Scientist: The target is immunity protein 8 of a polymorphic toxin system from Rhizobium.

Target sequence: MVDTAHGIARRMIKLQISNIVAPDLPGDTWAIDLDAADGHEILDSHSVSFQIQFDVGPADRDWAEHFFVHVITPDGRGARGQKRKFVVLHEYSVSNLKQSLQTAVSACEKEDWEHSLVALRRRFLWEWDMPNG

Starting minibinder sequence: MRYSRFSREVFLQYLSELRDVLIILRNDKGYSRRELGKIRTRFYKEFGSFEGSDEELLKEIEAFLKDILR

The two are predicted to dock like this:
Amino acid sequence: MVDTAHGIARRMIKLQISNIVAPDLPGDTWAIDLDAADGHEILDSHSVSFQIQFDVGPADRDWAEHFFVHVITPDGRGARGQKRKFVVLHEYSVSNLKQSLQTAVSACEKEDWEHSLVALRRRFLWEWDMPNG
Amino acid sequence: MRYSRFSREVFLQYLSELRDVLIILRNDKGYSRRELGKIRTRFYKEFGSFEGSDEELLKEIEAFLKDILR
Repeated sequence: MVDTAHGIARRMIKLQISNIVAPDLPGDTWAIDLDAADGHEILDSHSVSFQIQFDVGPADRDWAEHFFVHVITPDGRGARGQKRKFVVLHEYSVSNLKQSLQTAVSACEKEDWEHSLVALRRRFLWEWDMPNG
Repeated sequence: MRYSRFSREVFLQYLSELRDVLIILRNDKGYSRRELGKIRTRFYKEFGSFEGSDEELLKEIEAFLKDILR
């Protein structure tokens, strides 16, 4: 077989993350803009545990699907039960969340949306895997 | 995205109501995941930088949701 070592470019779709919110965070920190520096930092950035909701879809489409993940640091006790999906950060900041979330979503880029969705569902809680959906 | 104009209370109300409406559209009107995803994207596009009071925003969101349910 002519394998990928011959430099044949793989056609993976590009995914875009948007509309990130953290409903449980207080004050103005509940809306997270990964590209802005003007969000409020959490006071104890080494001890966090909170859920975010966000959209992921193909970057060239006008639709996305909705996901949940729990953001936690190793010292952020309080996330009980292992039914949740996690993004683990050594320390919380918008920059660290951006890097971790973009890396995880990029790793889910496959040849089309349905294959990408299978990968996304392994890392994140898909809206339609939840009760009532 | 410009979430600074979107109050916490209105946004949390929207999250609850939008999901309830999407469930109805899927279950009762047979909307595809693509159609549901476009509705979420359109909602953020229309209301993510809304000019007006929180009461006006909520009324406009409720009108949007009522229209898509029709």

All structures and binding changes here are computed predictions, not experimental observations.

What do the binder substitutions R8→M and R33→W do in the first trial?

Colleague: Predicted affinity decreases sharply. M8 still rests against target W30, but W33 loses arginine's salt bridges to target E65 and E114, and binder R34 loses its bridge to E65. Leaving that acidic patch poorly paired probably contributes.

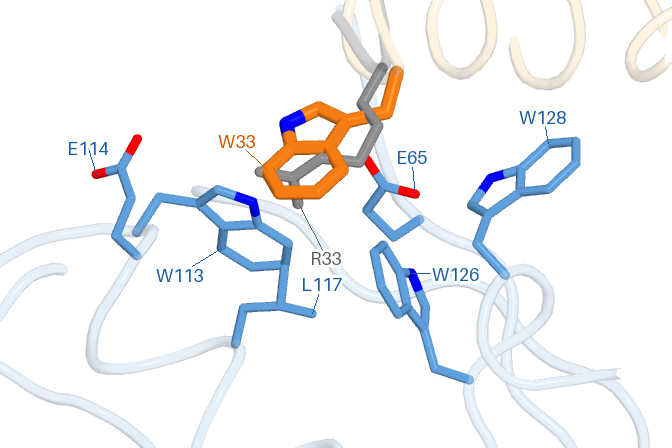
R33→W near target E65, E114 and W126, with the old side chain gray, the new orange and target residues blue. In every panel, a dashed line is a polar contact in that particular model; some don't hold up in repeat predictions, and the text doesn't count them.

Scientist: What about I23→K with R33→Q?

Colleague: The modelled interaction gets much weaker. Neutral Q33 hydrogen-bonds to target E65 but cannot form salt bridges, while K23 keeps target W128 and loses N132. Binder R19 also loses its bridge to target E127.

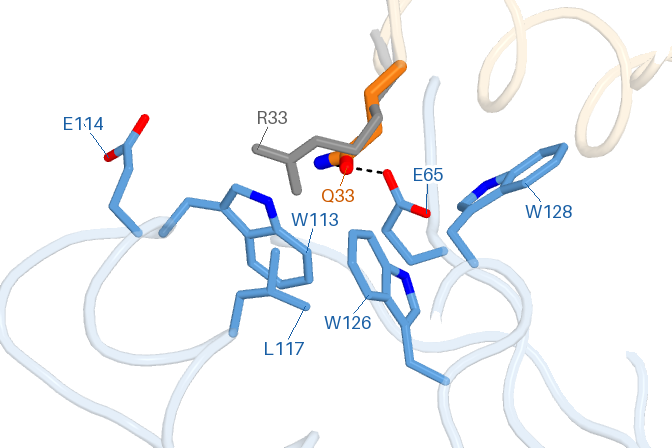
R33→Q near target E65, E114 and W128.

Scientist: And Y3→R with R40→M?

Colleague: That comes out far behind in the prediction, with no reliable binding geometry. Binder Y3 only grazes target W30, whereas R40 lies against target H66 and pairs with E127, so removing its charge is the likelier cause.

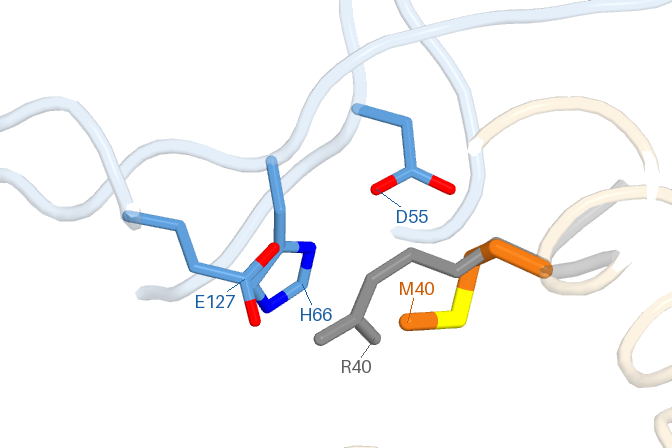
R40→M overlaid on the reference pose, near target D55, H66 and E127.

Scientist: How does G37→L with R40→T fare?

Colleague: It is expected to reduce affinity greatly, and the binder's placement is uncertain. Threonine cannot replace the bridge to target E127, and leucine may crowd target W63 and A64, which glycine just brushes.

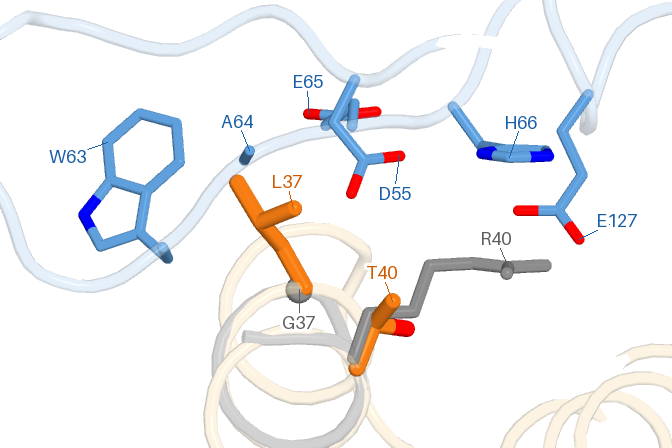
G37→L and R40→T overlaid on the reference pose, near target W63, A64, H66 and E127.

Scientist: What happens with L22→I and K38→E?

Colleague: Predicted affinity decreases steeply. I22 still meets target W128, but E38 largely gives up lysine's packing against target D62 and W63. Repulsion between glutamate and aspartate is a plausible reason.

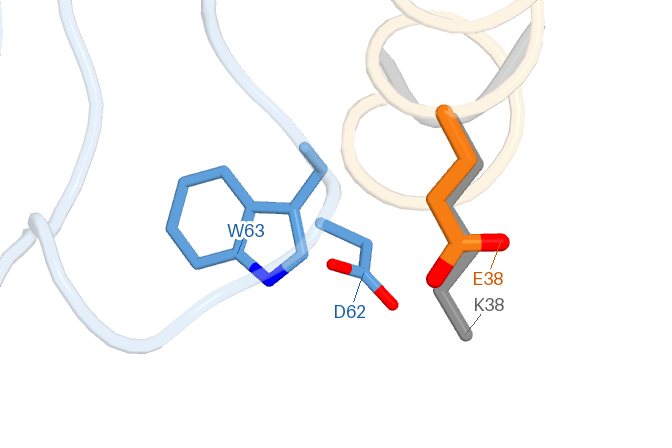
K38→E beside target D62 and W63.

Scientist: And L15→K with L22→R?

Colleague: The modelled interaction gets weaker. K15 trades packing against target V21 for hydrogen bonds to Q53 and H66. R22 stays on target W128 and pairs with E127, while binder R40 switches from E127 to target D55. The new polar contacts may not repay that rearrangement.

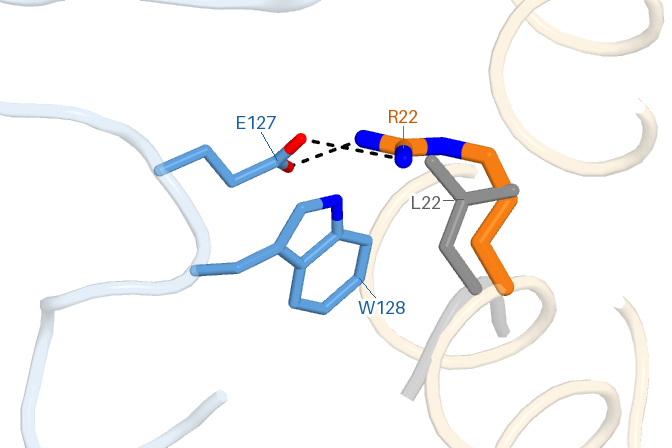
L22→R beside target E127 and W128.

Scientist: What do R26→K and Y44→F give?

Colleague: Predicted affinity increases, and this becomes the reference, the design that later substitutions build on. K26 keeps target W128 and F44 keeps target N19, so these contacts don't explain the gain.

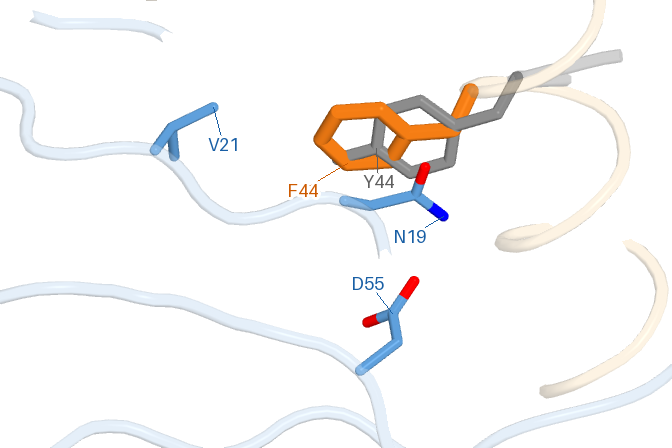
Y44→F near target N19, V21 and D55.

Scientist: From there, R8→E with K26→M?

Colleague: The pair comes out far behind in the prediction. Packing against target W30 and W128 persists, but the reference's R8 also donates hydrogen bonds to the target backbone at P23 and L25. Glutamate cannot, which may be the cost.

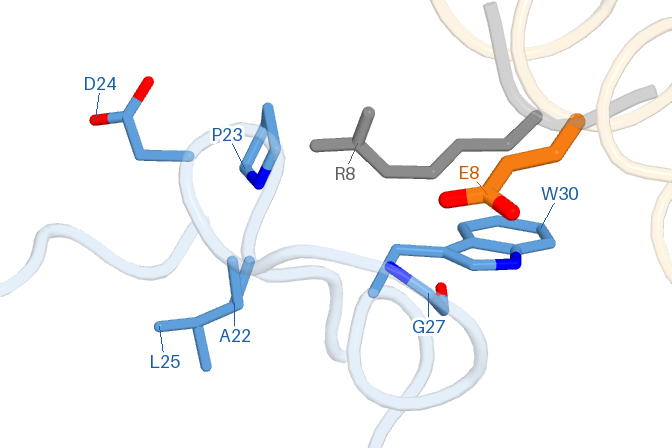
R8→E near target P23, L25 and W30.

Scientist: How about R5→P with R34→E?

Colleague: They are expected to enhance affinity, and both join the reference. Binder position 5 has no lasting target contact either way. R34, by now without its salt bridges, lies against target W63, as does E34. Proline might stiffen the loop, but the contacts offer no explanation.

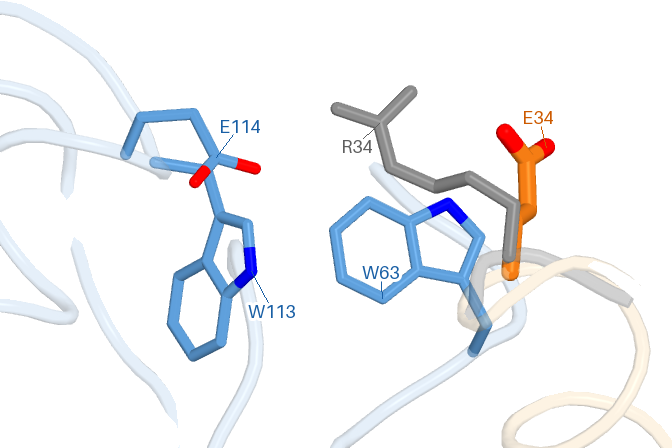
R34→E near target W63, W113 and E114.

Scientist: What does the trial of R33→Y and R40→N show?

Colleague: A large decrease in predicted affinity. Y33 packs against target W126 and W128, and N40 hydrogen-bonds to target H66. That apparently cannot make up for the arginines' bridges to target E65, E114 and E127.

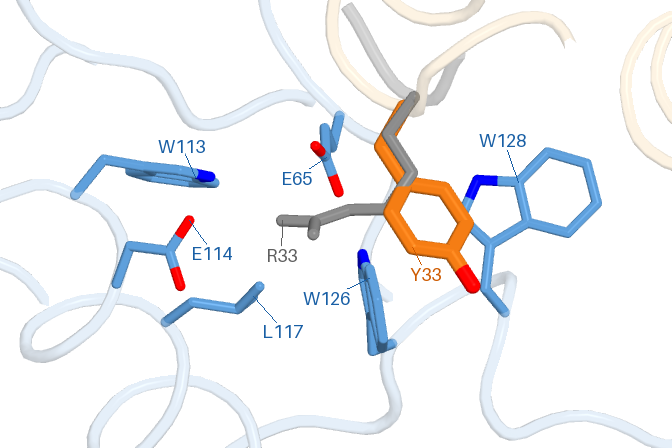
R33→Y near target E65, E114, W126 and W128.

Scientist: And Y3→I with R8→K?

Colleague: That comes out behind in the prediction. I3 adds target N19, V21 and A31 to tyrosine's W30 contact, and K8 hydrogen-bonds to the target backbone, as arginine does. However, binder R19 loses target M130, and binder F44 loses V21. These mixed changes leave the cause unclear.

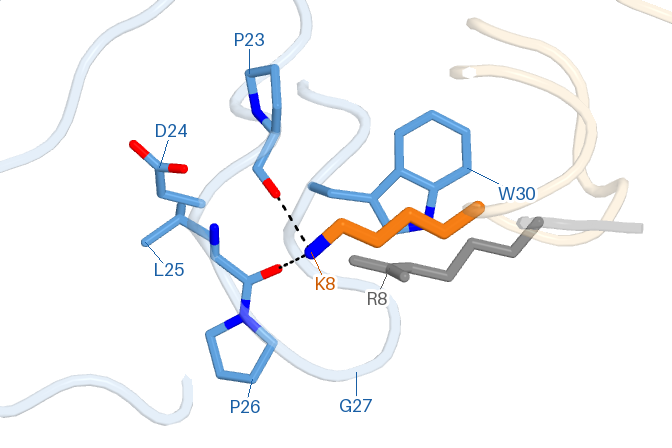
R8→K near target P23, L25 and W30.

Scientist: What about L15→P with E34→Q?

Colleague: The modelled interaction gets far weaker. Q34 keeps target W63, while P15 loses leucine's faint contact with target V21 and Q53. Proline probably distorts the first helix, where binder L12 and R19 slip off target W30 and M130, respectively.

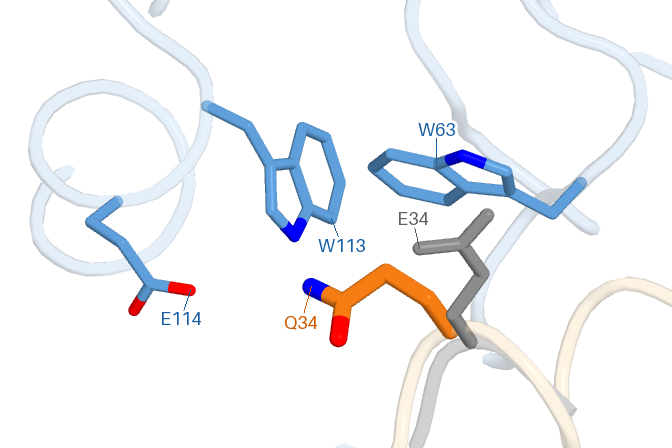
E34→Q near target W63, W113 and E114.

Scientist: How do R19→S and R33→P fare?

Colleague: Predicted affinity decreases greatly, and no dependable pose emerges. In the reference, R19 pairs with target E127 and hydrogen-bonds to the backbone of E127 and P131. Serine is neutral and probably too short, while proline removes R33's charge and may strain the second helix.

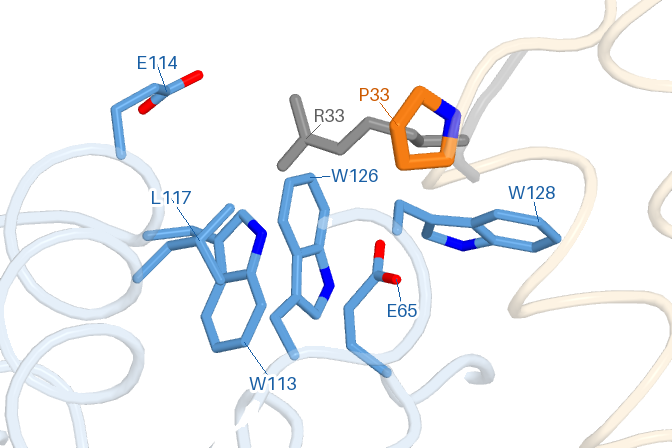
R33→P near target E65, E114 and W126.

Scientist: And I23→K with R33→F?

Colleague: They are expected to reduce affinity substantially. K23 retains target W128 and N132, and F33 lies against target W126 and W128 but leaves E65 and E114 without their arginine. Aromatic packing again seems a poor exchange for charge pairing.

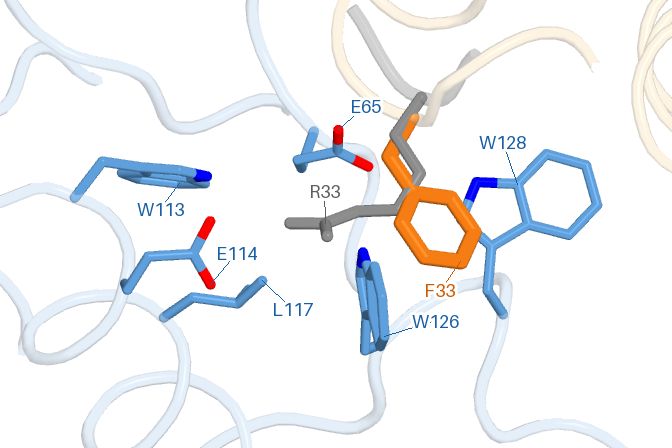
R33→F near target E65, E114, W126 and W128.

Scientist: What happens with R40→H and T41→W?

Colleague: The design falls far behind in the prediction. H40 hydrogen-bonds to target D55 and H66 but lacks the E127 bridge. W41 engages target D62 and W63 more fully than threonine, possibly displacing binder K38 and E34, which lose contacts there.

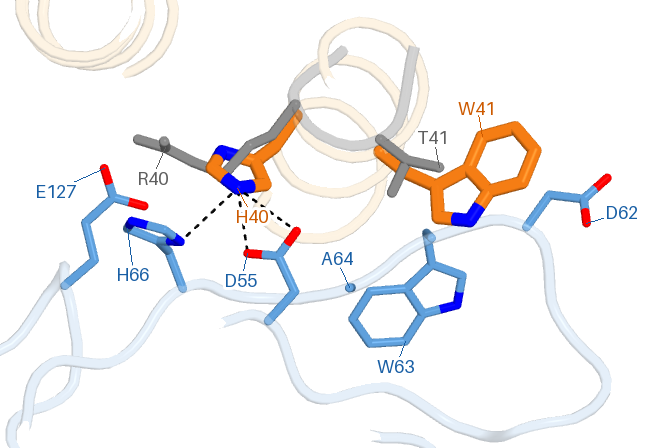
R40→H and T41→W near target D55, D62, W63, H66 and E127.

Scientist: How about R19→S with R33→E?

Colleague: The modelled interaction gets much weaker, and the binder cannot be placed reliably. Both arginines form salt bridges in the reference, and E33 would presumably be repelled by target E65 and E114.

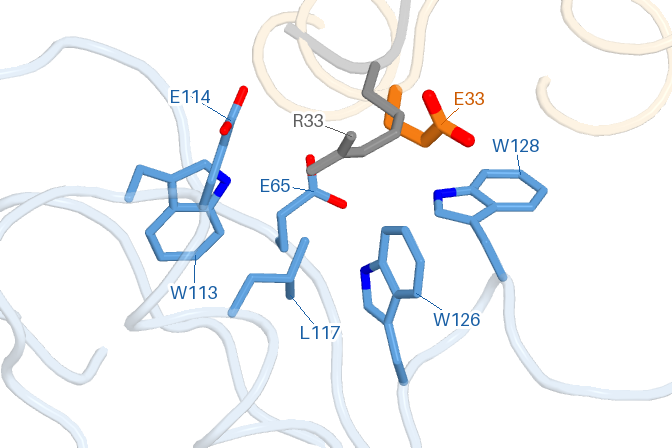
R33→E near target E65, E114 and W126.

Scientist: And E34→L with L36→F?

Colleague: Predicted affinity decreases sharply. The positions keep their respective target partners, W63 and W128, but binder K26 loses W128 and binder I23 loses target N132. The bulkier phenylalanine may disturb its neighbours' fit.

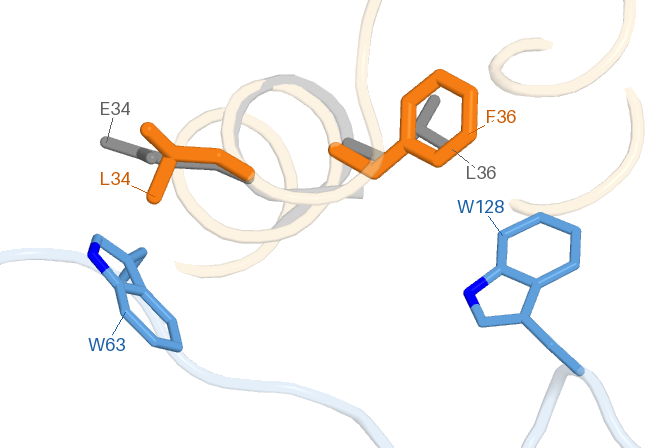
E34→L and L36→F beside target W63 and W128.

Scientist: What do Y3→I and S7→H give?

Colleague: They come out ahead in the prediction and enter the reference. I3 keeps target W30 and adds N19 and A31, while H7 skims W30, where serine has no stable contact. Binder P5 now meets target D28 and makes a backbone hydrogen bond to W30, suggesting a better-seated loop. Since Y3→I falls behind alongside R8→K, isoleucine alone cannot take the credit.

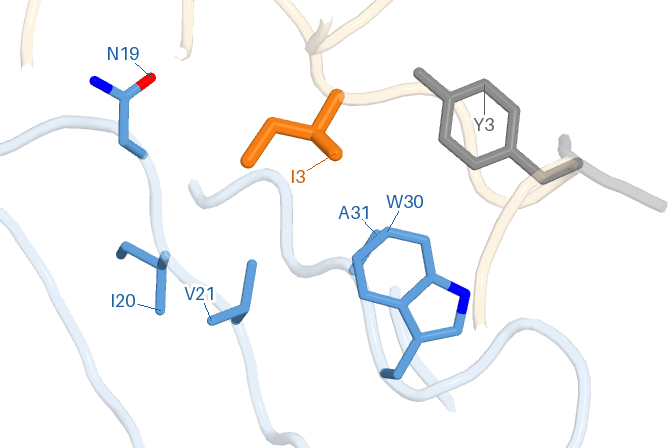
Y3→I near target N19, W30 and A31, with the old binder overlaid on the new pose.

Scientist: Which design is best overall?

Colleague: That one, far ahead of the start in the prediction. It carries Y3→I, R5→P, S7→H, R26→K, R34→E and Y44→F.

Final sequence: MRISPFHREVFLQYLSELRDVLIILKNDKGYSREELGKIRTRFFKEFGSFEGSDEELLKEIEAFLKDILR

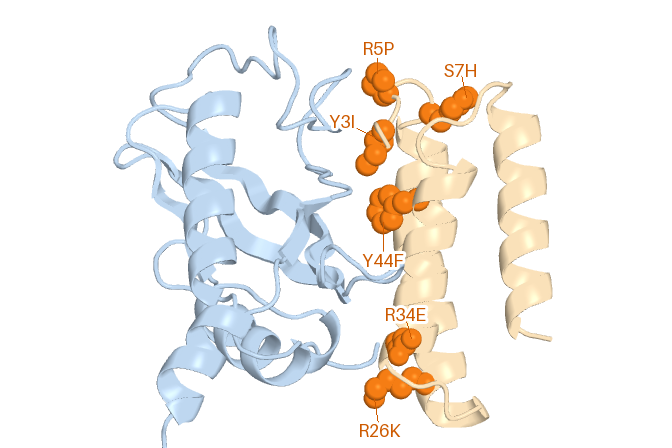
The final complex, with the target pale blue, the binder pale orange and side chains differing from the start as orange spheres.

Scientist: What does this target want from a binder?

Colleague: The predictions favor arginines facing its glutamates: binder R33 for target E65 and E114, and binder R19 and R40 for target E127. They also favor a hydrogen-bond donor, binder R8, for the target backbone at P23 and L25.

Around these, they favor close nonpolar packing. Binder I3, F11 and L12 cover target W30, with the P5 loop alongside. Binder L22, I23, L36 and the long side chain of K26 surround target W128. Binder E34 and K38 rest on target W63, and binder F44 on target N19 and H66.

They disfavor replacing R33 or R40, acids at binder positions 8 and 38, proline within the helices, and extra bulk at 36. Positive charge does not appear necessary everywhere, since E34 is accommodated. Because every trial pairs substitutions, each single-position preference remains an inference.